The target was a DUF413 domain-containing protein from Vibrio.

Target sequence: MSDIEVRVGQKRFFDNKKFPRGFGKSGDFTLVEADLLTTYGETLNSLQHGELEPENSEEKHFLKVLENPGKAKTKLEKVWLKYHKIAYGRRTFHTLHTMSKQSEDEESDDVVTIDDE

Starting nanobody (numbered sequentially, not by an antibody scheme): EVQLLESGGGEVQPGGSLRLSCAASGFTILLFAMSWYRQAPGKQREWVSTINPSGNTYYAESVKGRFTISRDNAKNTLYLQMSSLRAEDTAVYYCAKVPPGILASSVGASDIDYWGQGTLVTVKP

Predicted structure:
Amino acid sequence: MSDIEVRVGQKRFFDNKKFPRGFGKSGDFTLVEADLLTTYGETLNSLQHGELEPENSEEKHFLKVLENPGKAKTKLEKVWLKYHKIAYGRRTFHTLHTMSKQSEDEESDDVVTIDDE
Amino acid sequence: EVQLLESGGGEVQPGGSLRLSCAASGFTILLFAMSWYRQAPGKQREWVSTINPSGNTYYAESVKGRFTISRDNAKNTLYLQMSSLRAEDTAVYYCAKVPPGILASSVGASDIDYWGQGTLVTVKP
């Protein structure tokens, strides 16, 4: 495990709605990716939503990565972006900084992503 | 660059309905809280509703039960469904992007990094 300065969450992170069998059994994540989400996901989620103030440079950088996904450096940051693409986004997320516009509705222009509570 | 373009405003009778849209470009709304604000003539801009990245929604007391915020991440578009409209709802409605790290339940106008140009909603007296 790299020296991750992001605080470990106070509880393990799950998304039972989007990943009812857990991240590791979904087929979308490697074991390392699932462990990162489970271990740090509560902290990242809280930082993103403003429920927690950043306390160190990695946590502050994470907020900058949300503004500019192309600045993602760490595996933790990249897996968080991947999680959001799969759970709440659609096919266009993987094209954010590399393709600009042309592939936004290519193969998987399907998922209704309107979330009413 | 970041742009927010509201549409769907117009005139409506009391009790009527409108759906406002806000097309976002230059960023993906997926990762952010997004808000609606409104400004009536002679008044300060007031918060109406916010939706956070996880899809949780928050409403000003004056619109709770009548307005529904939603978004379509695939179309990069924010919506406000307005029902049971009253004369007091007459205002210019603004779409707003909330920077990350701001509580959706307590976001204020000074926290907003980008605003749309607004769309006028007029509810006839």

All structures were computer models, and the effects on binding were predicted from them rather than measured.

## Variant 1: position 31

The first substitution put asparagine in place of Leu31, in the binder's CDR1. The leucine had rested against target Leu66, Leu81 and His84 and made a backbone hydrogen bond to target Gln48. With asparagine in place, predicted binding was far weaker than for the starting design, which remained the running best. No reliable bound pose emerged. A polar amide was probably a poor match for that largely hydrophobic patch.

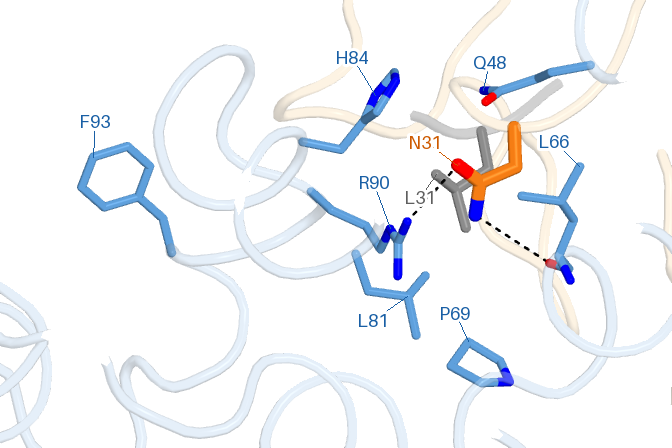
Asparagine (orange) in place of binder Leu31 (gray), with target residues in blue, including Gln48, Leu66, Leu81 and His84. In every panel, a dashed line is a polar contact in that particular model; the text counts only contacts that most of the models share.

## Variant 2: position 32

Histidine went in place of Phe32, a CDR1 residue that lay against target Glu67. The binder with histidine was expected to bind more avidly than the running best, and the substitution was carried forward. His32 kept the Glu67 contact and added a hydrogen bond to the backbone of target Leu66. That bond may have helped, though a smaller side chain may simply have fitted better.

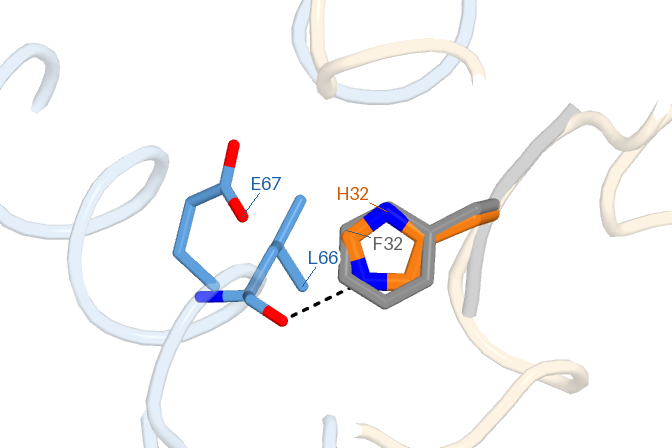
Histidine in place of binder Phe32, beside target Leu66 and Glu67.

## Variant 3: position 52

In CDR2, valine was tried in place of Asn52, which touched target His49. This variant was predicted to bind much less tightly than the running best and was dropped. Val52 still touched His49, and binder Pro100 even gained a contact with target Leu63, so the contacts did not explain the loss. A branched, nonpolar side chain may have suited the loop poorly.

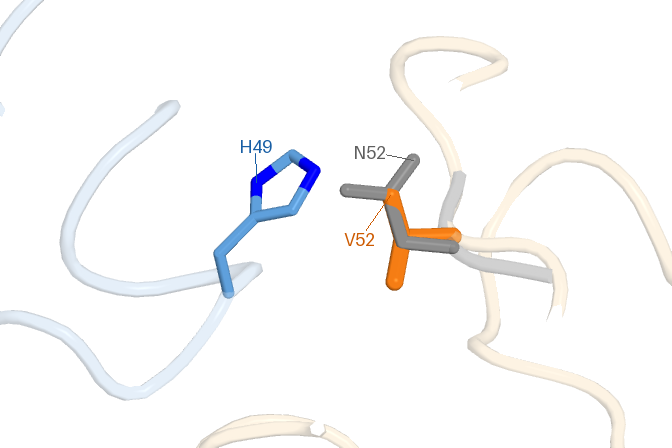
Valine in place of binder Asn52, beside target His49.

## Variant 4: positions 103 and 113

CDR3 received phenylalanine in place of Leu103 and lysine in place of Asp113. The leucine had touched target Gly50, while the aspartate sat near the like charge of target Glu67. With both in place, the target was engaged worse in the prediction than by the running best, and neither was kept.

Phe103 lay against target Glu51, but Lys113 found no steady partner, so the charge reversal produced no lasting salt bridge. The pose also shifted, and binder Leu31 lost touch with target Leu66. That may have been costly, but neither substitution could be blamed alone.

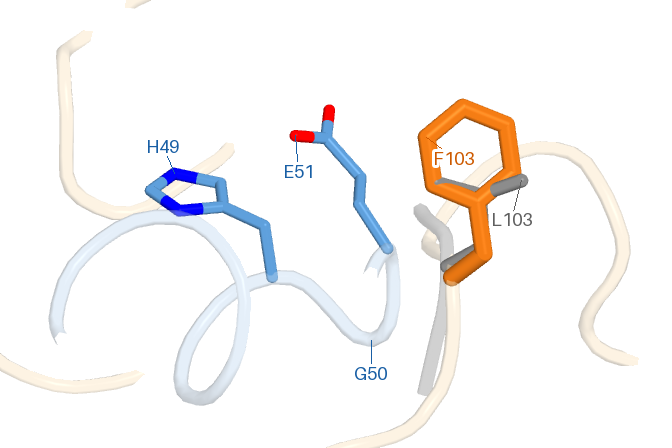
Phenylalanine in place of binder Leu103, with target His49, Gly50 and Glu51.

## Variant 5: positions 53 and 99

This variant had tyrosine in place of Pro53 in CDR2 and valine in place of Pro99 in CDR3. Pro53 had sat against target Gln48 and His49, whereas Pro99 only grazed target Glu67. With the pair in place, computed binding was far weaker than for the running best, so both prolines stayed. The binder could not be placed with confidence. Crowding by tyrosine or the loss of either proline's backbone restraint could have been responsible.

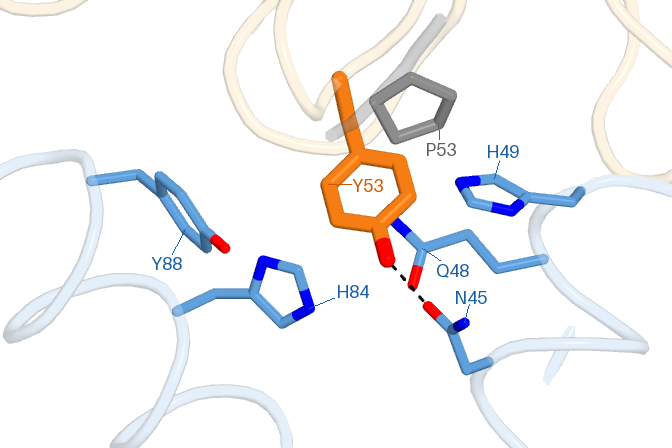
Tyrosine in place of binder Pro53, with target residues including Asn45, Gln48 and His49.

## Variant 6: position 31

Arginine went in place of binder Leu31, the residue nestled against target Leu66, Leu81 and His84. The binder with arginine was expected to bind far less avidly than the running best, and leucine was retained. As with asparagine, there was no trustworthy pose. Together, the two results suggested that this patch needed a hydrophobic partner and would not readily bury a polar or charged group.

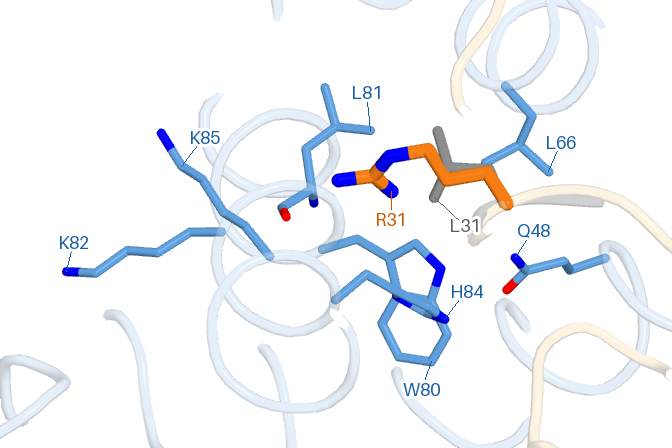
Arginine in place of binder Leu31, overlaid on the earlier pose, with target residues including Leu66, Leu81 and His84.

## Variant 7: position 103

Tryptophan was tried in place of Leu103, the CDR3 residue touching target Gly50. The tryptophan variant was predicted to bind less tightly than the running best and was set aside. The indole reached both Gly50 and Glu51 of the target, and the pose moved. A bulky aromatic ring seemed a poor partner for this acidic loop, even though it touched more of it.

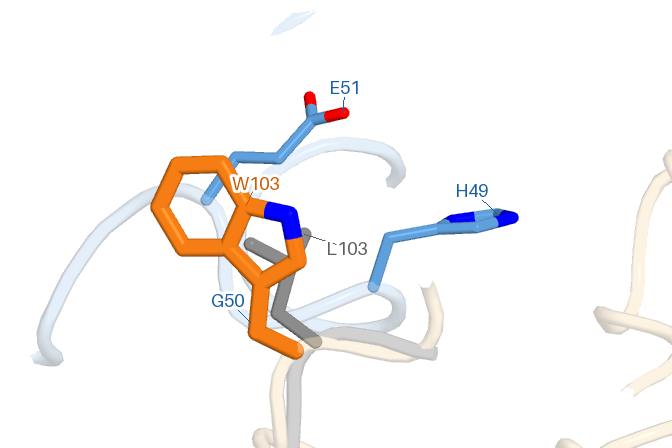
Tryptophan in place of binder Leu103, with target His49, Gly50 and Glu51.

## Variant 8: position 99

Histidine went in place of Pro99 in CDR3, which made only glancing contact with target Glu67. With histidine in place, modelled engagement of the target was far worse than for the running best, so proline stayed. No convincing complex was obtained. Since the proline contributed so little direct contact, its value more likely lay in shaping CDR3.

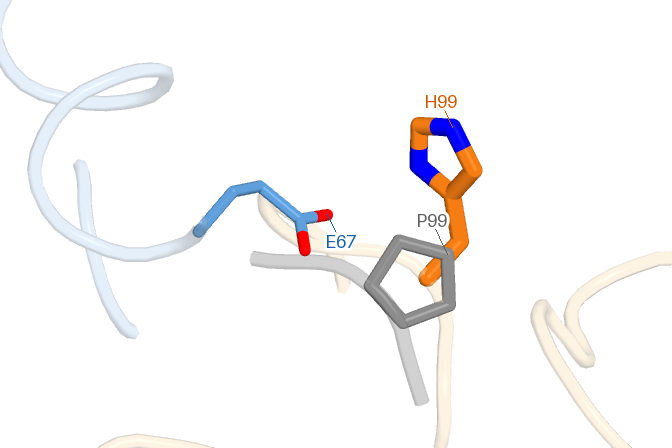
Histidine in place of binder Pro99, overlaid on the earlier pose near target Glu67.

## Variant 9: position 52

Here tyrosine stood in place of Asn52, a CDR2 neighbour of target His49. With tyrosine there, predicted binding was weaker than for the running best, and it was not adopted. Tyr52 still leaned on His49, leaving no obvious explanation in the contacts. Taken with valine, it hinted that the position preferred a small polar side chain.

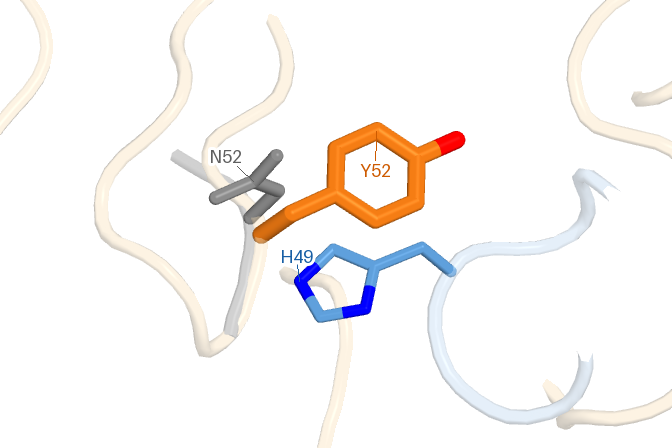
Tyrosine in place of binder Asn52, beside target His49.

## Variant 10: positions 30 and 32

CDR1 received glutamate in place of Leu30 and the original phenylalanine in place of His32. Leu30 had touched target His84, while His32 met target Glu67 and hydrogen-bonded to the backbone of target Leu66. This binder was expected to bind less avidly than the running best, and both substitutions were discarded.

Glu30 touched target Tyr88 instead of His84, and Phe32 contacted Leu66 and Glu67 without the hydrogen bond. Phenylalanine had already fared worse than histidine here, so the glutamate's own effect remained unclear.

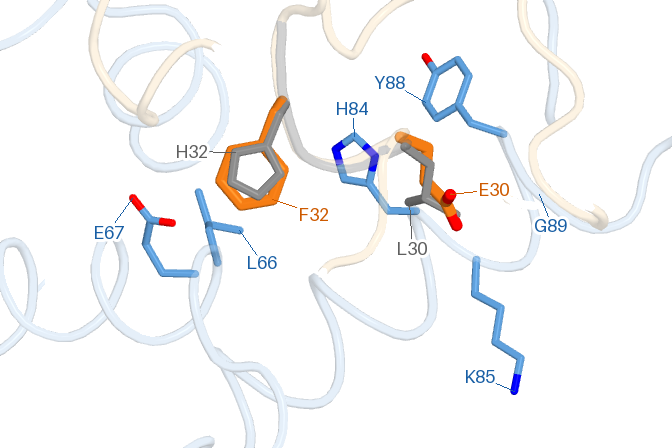
Glutamate in place of binder Leu30 and phenylalanine in place of His32, with target residues including Leu66, Glu67, His84 and Tyr88.

## Variant 11: positions 100 and 103

CDR3 received alanine in place of Pro100 and arginine in place of Leu103. The proline had rested on target Leu66 and Glu67, and the leucine on target Gly50. This variant was predicted to bind more tightly than the running best, and both substitutions were carried forward.

Ala100 kept the proline's contacts and added a backbone hydrogen bond to Glu67, plausibly because alanine has the amide hydrogen that proline lacks. Arg103 lay along target Glu51 and formed a salt bridge with it. Both changes made chemical sense beside acidic residues, but neither was tested alone.

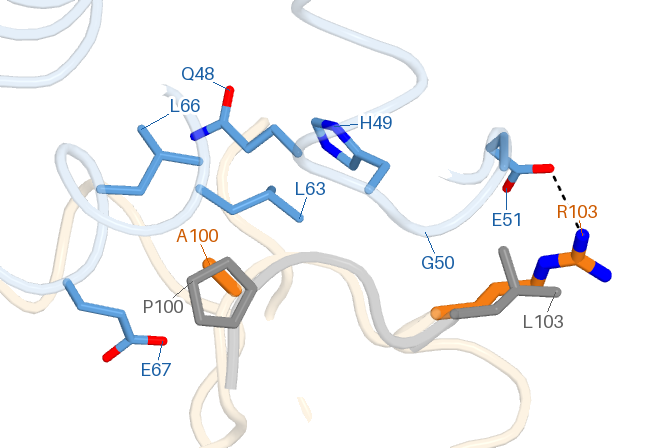
Alanine in place of binder Pro100 and arginine in place of Leu103, with target residues including Gly50, Glu51, Leu66 and Glu67.

## Variant 12: positions 32 and 100

Next came tryptophan in place of His32 and lysine in place of Ala100. Both binder residues had contacted target Leu66 and Glu67, each contributing a hydrogen bond. With these in place, the target was predicted to be engaged far worse than by the running best, and neither was kept. The modelling gave no dependable pose. Two large side chains facing the same stretch of helix may have crowded it, although either could have done the damage alone.

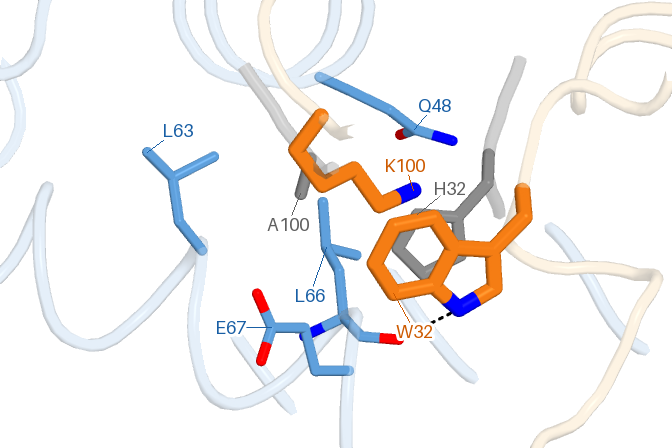
Tryptophan in place of binder His32 and lysine in place of Ala100, with target Gln48, Leu63, Leu66 and Glu67.

## Variant 13: position 30

Isoleucine went in place of Leu30, which touched target His84 from CDR1. With isoleucine in place, computed binding was about the same as for the running best, which stayed unchanged. Ile30 reached target Tyr88 as well as His84, but the pose shifted and binder Arg103 lost its packing against target Glu51. The gain and the loss may have cancelled out.

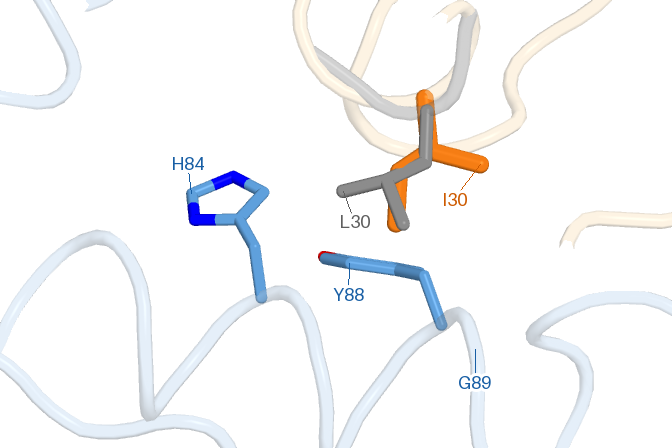
Isoleucine in place of binder Leu30, with target His84, Tyr88 and Gly89.

## Variant 14: position 101

Threonine was tried in place of Gly101, a CDR3 residue whose backbone hydrogen-bonded to the backbone of target Gln48. The binder with threonine was expected to bind far less avidly than the running best, so glycine stayed. Its position on the target was left uncertain. Such a close backbone approach probably left little room for a side chain, or required a conformation that favored glycine.

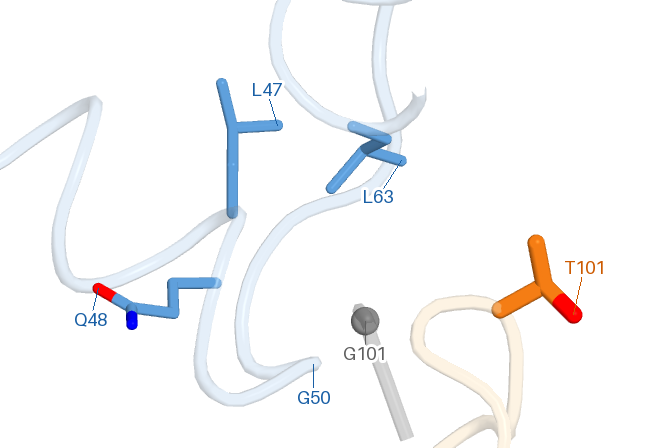
Threonine in place of binder Gly101, overlaid on the earlier pose, with target Leu47, Gln48, Gly50 and Leu63.

## Variant 15: position 99

Tyrosine went in place of binder Pro99, which just brushed target Glu67. The tyrosine variant was predicted to bind less tightly than the running best and was not kept. Tyr99 likewise hardly reached Glu67, and the binder settled differently. This again suggested that proline mattered through loop shape, with the larger ring offering no useful contact in return.

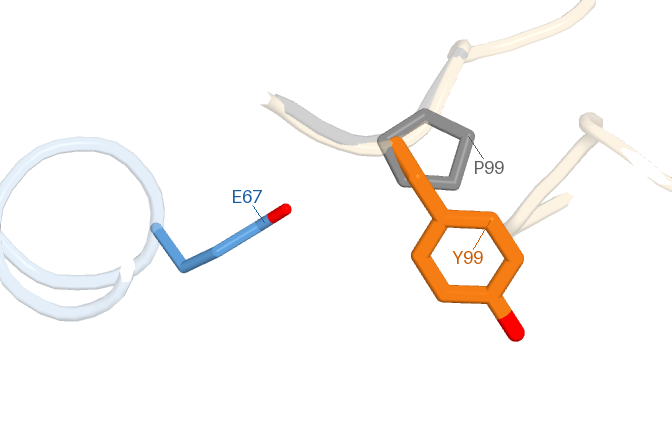
Tyrosine in place of binder Pro99, near target Glu67.

## Variant 16: position 30

Methionine was tried in place of Leu30, the CDR1 residue resting on target His84. With methionine in place, modelled engagement of the target was better than for the running best, and the substitution was carried forward. In a shifted pose, Met30 lay across target His84, Lys85, Tyr88 and Gly89. Its longer, flexible side chain probably followed the end of this helix more closely than branched leucine or isoleucine could.

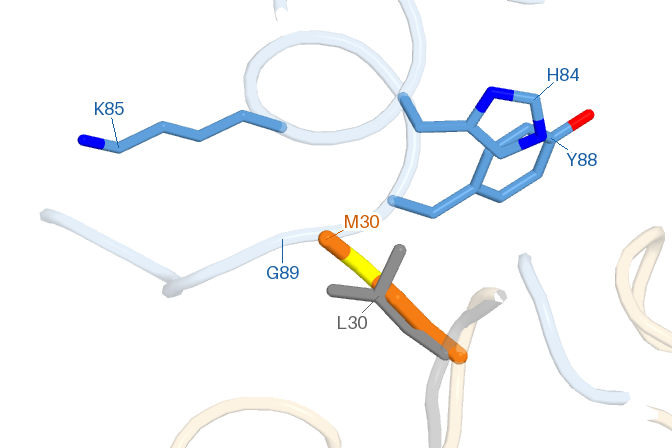
Methionine in place of binder Leu30, with the old binder overlaid on the new pose beside target His84, Lys85, Tyr88 and Gly89.

## Variant 17: position 32

Leucine went in place of binder His32, which touched target Glu67 and hydrogen-bonded to the backbone of target Leu66. With leucine there, predicted binding was about the same as for the running best, and histidine was retained.

Leu32 contacted both residues without the hydrogen bond. The pose moved, binder Ala100 gained contact with target Leu63, and binder Gly101 lost its backbone bond to target Gln48. The histidine's hydrogen bond therefore seemed dispensable, perhaps because packing made up the difference.

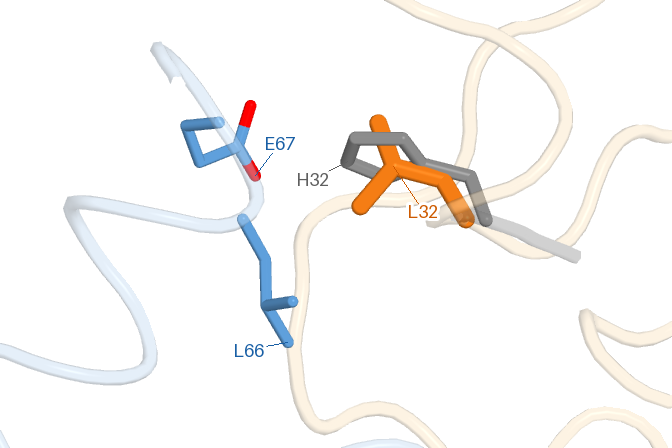
Leucine in place of binder His32, beside target Leu66 and Glu67.

## Variant 18: position 52

Aspartate was tried in place of Asn52, next to target His49. The binder with aspartate was expected to bind about as avidly as the running best, which kept its asparagine. Binder Asp52 preserved the His49 contact despite a change in pose. Aspartate closely resembles asparagine in size and shape, which may explain why it was tolerated when valine and tyrosine were not.

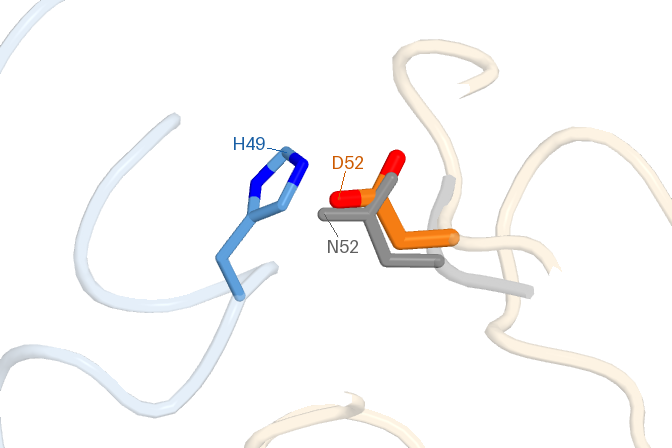
Aspartate in place of binder Asn52, beside target His49.

## The final design and what the predictions favor

The overall best design had methionine in place of Leu30, histidine in place of Phe32, alanine in place of Pro100 and arginine in place of Leu103. Its predicted binding was far better than that of the starting design, and its interface was modelled with confidence.

Final sequence: EVQLLESGGGEVQPGGSLRLSCAASGFTIMLHAMSWYRQAPGKQREWVSTINPSGNTYYAESVKGRFTISRDNAKNTLYLQMSSLRAEDTAVYYCAKVPAGIRASSVGASDIDYWGQGTLVTVKP

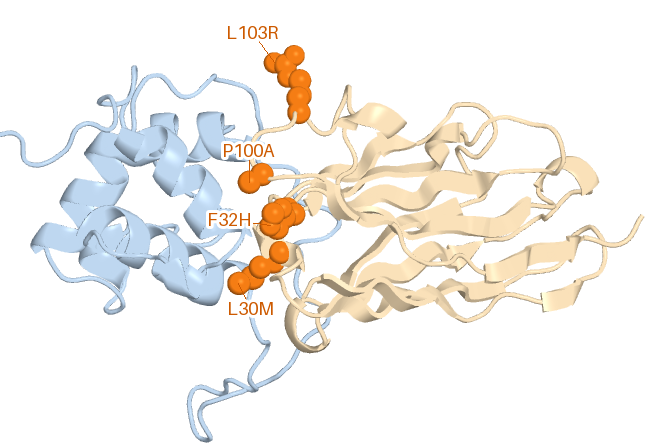
The final complex, with the target in pale blue, the binder in pale orange and the side chains that differ from the start as orange spheres.

In CDR1, the predictions favor hydrophobic side chains at positions 30 and 31: leucine at 31 against target Leu66, Leu81 and His84, and flexible methionine at 30 reaching toward target Tyr88. Position 32 does best with a medium-sized residue, histidine or leucine, beside target Leu66 and Glu67. In CDR2, they favor asparagine or aspartate at 52, next to target His49.

In CDR3, they favor keeping Pro99 and Gly101, probably for loop shape, and pairing alanine at 100 with arginine at 103 to meet target Glu67 and Glu51. The final model also retains binder Pro53 against target Gln48 and His49, hydrogen bonds from binder Ser54 to target His49 and from framework Asn73 to the backbone of target Tyr88, and a salt bridge from binder Lys97 to target Glu67, although none was tested individually.

The predictions argue against polar or charged residues at binder position 31, valine or tyrosine at 52, a bulky aromatic at 103, enlarging 32 and 100 together, and replacing Pro99 or Gly101.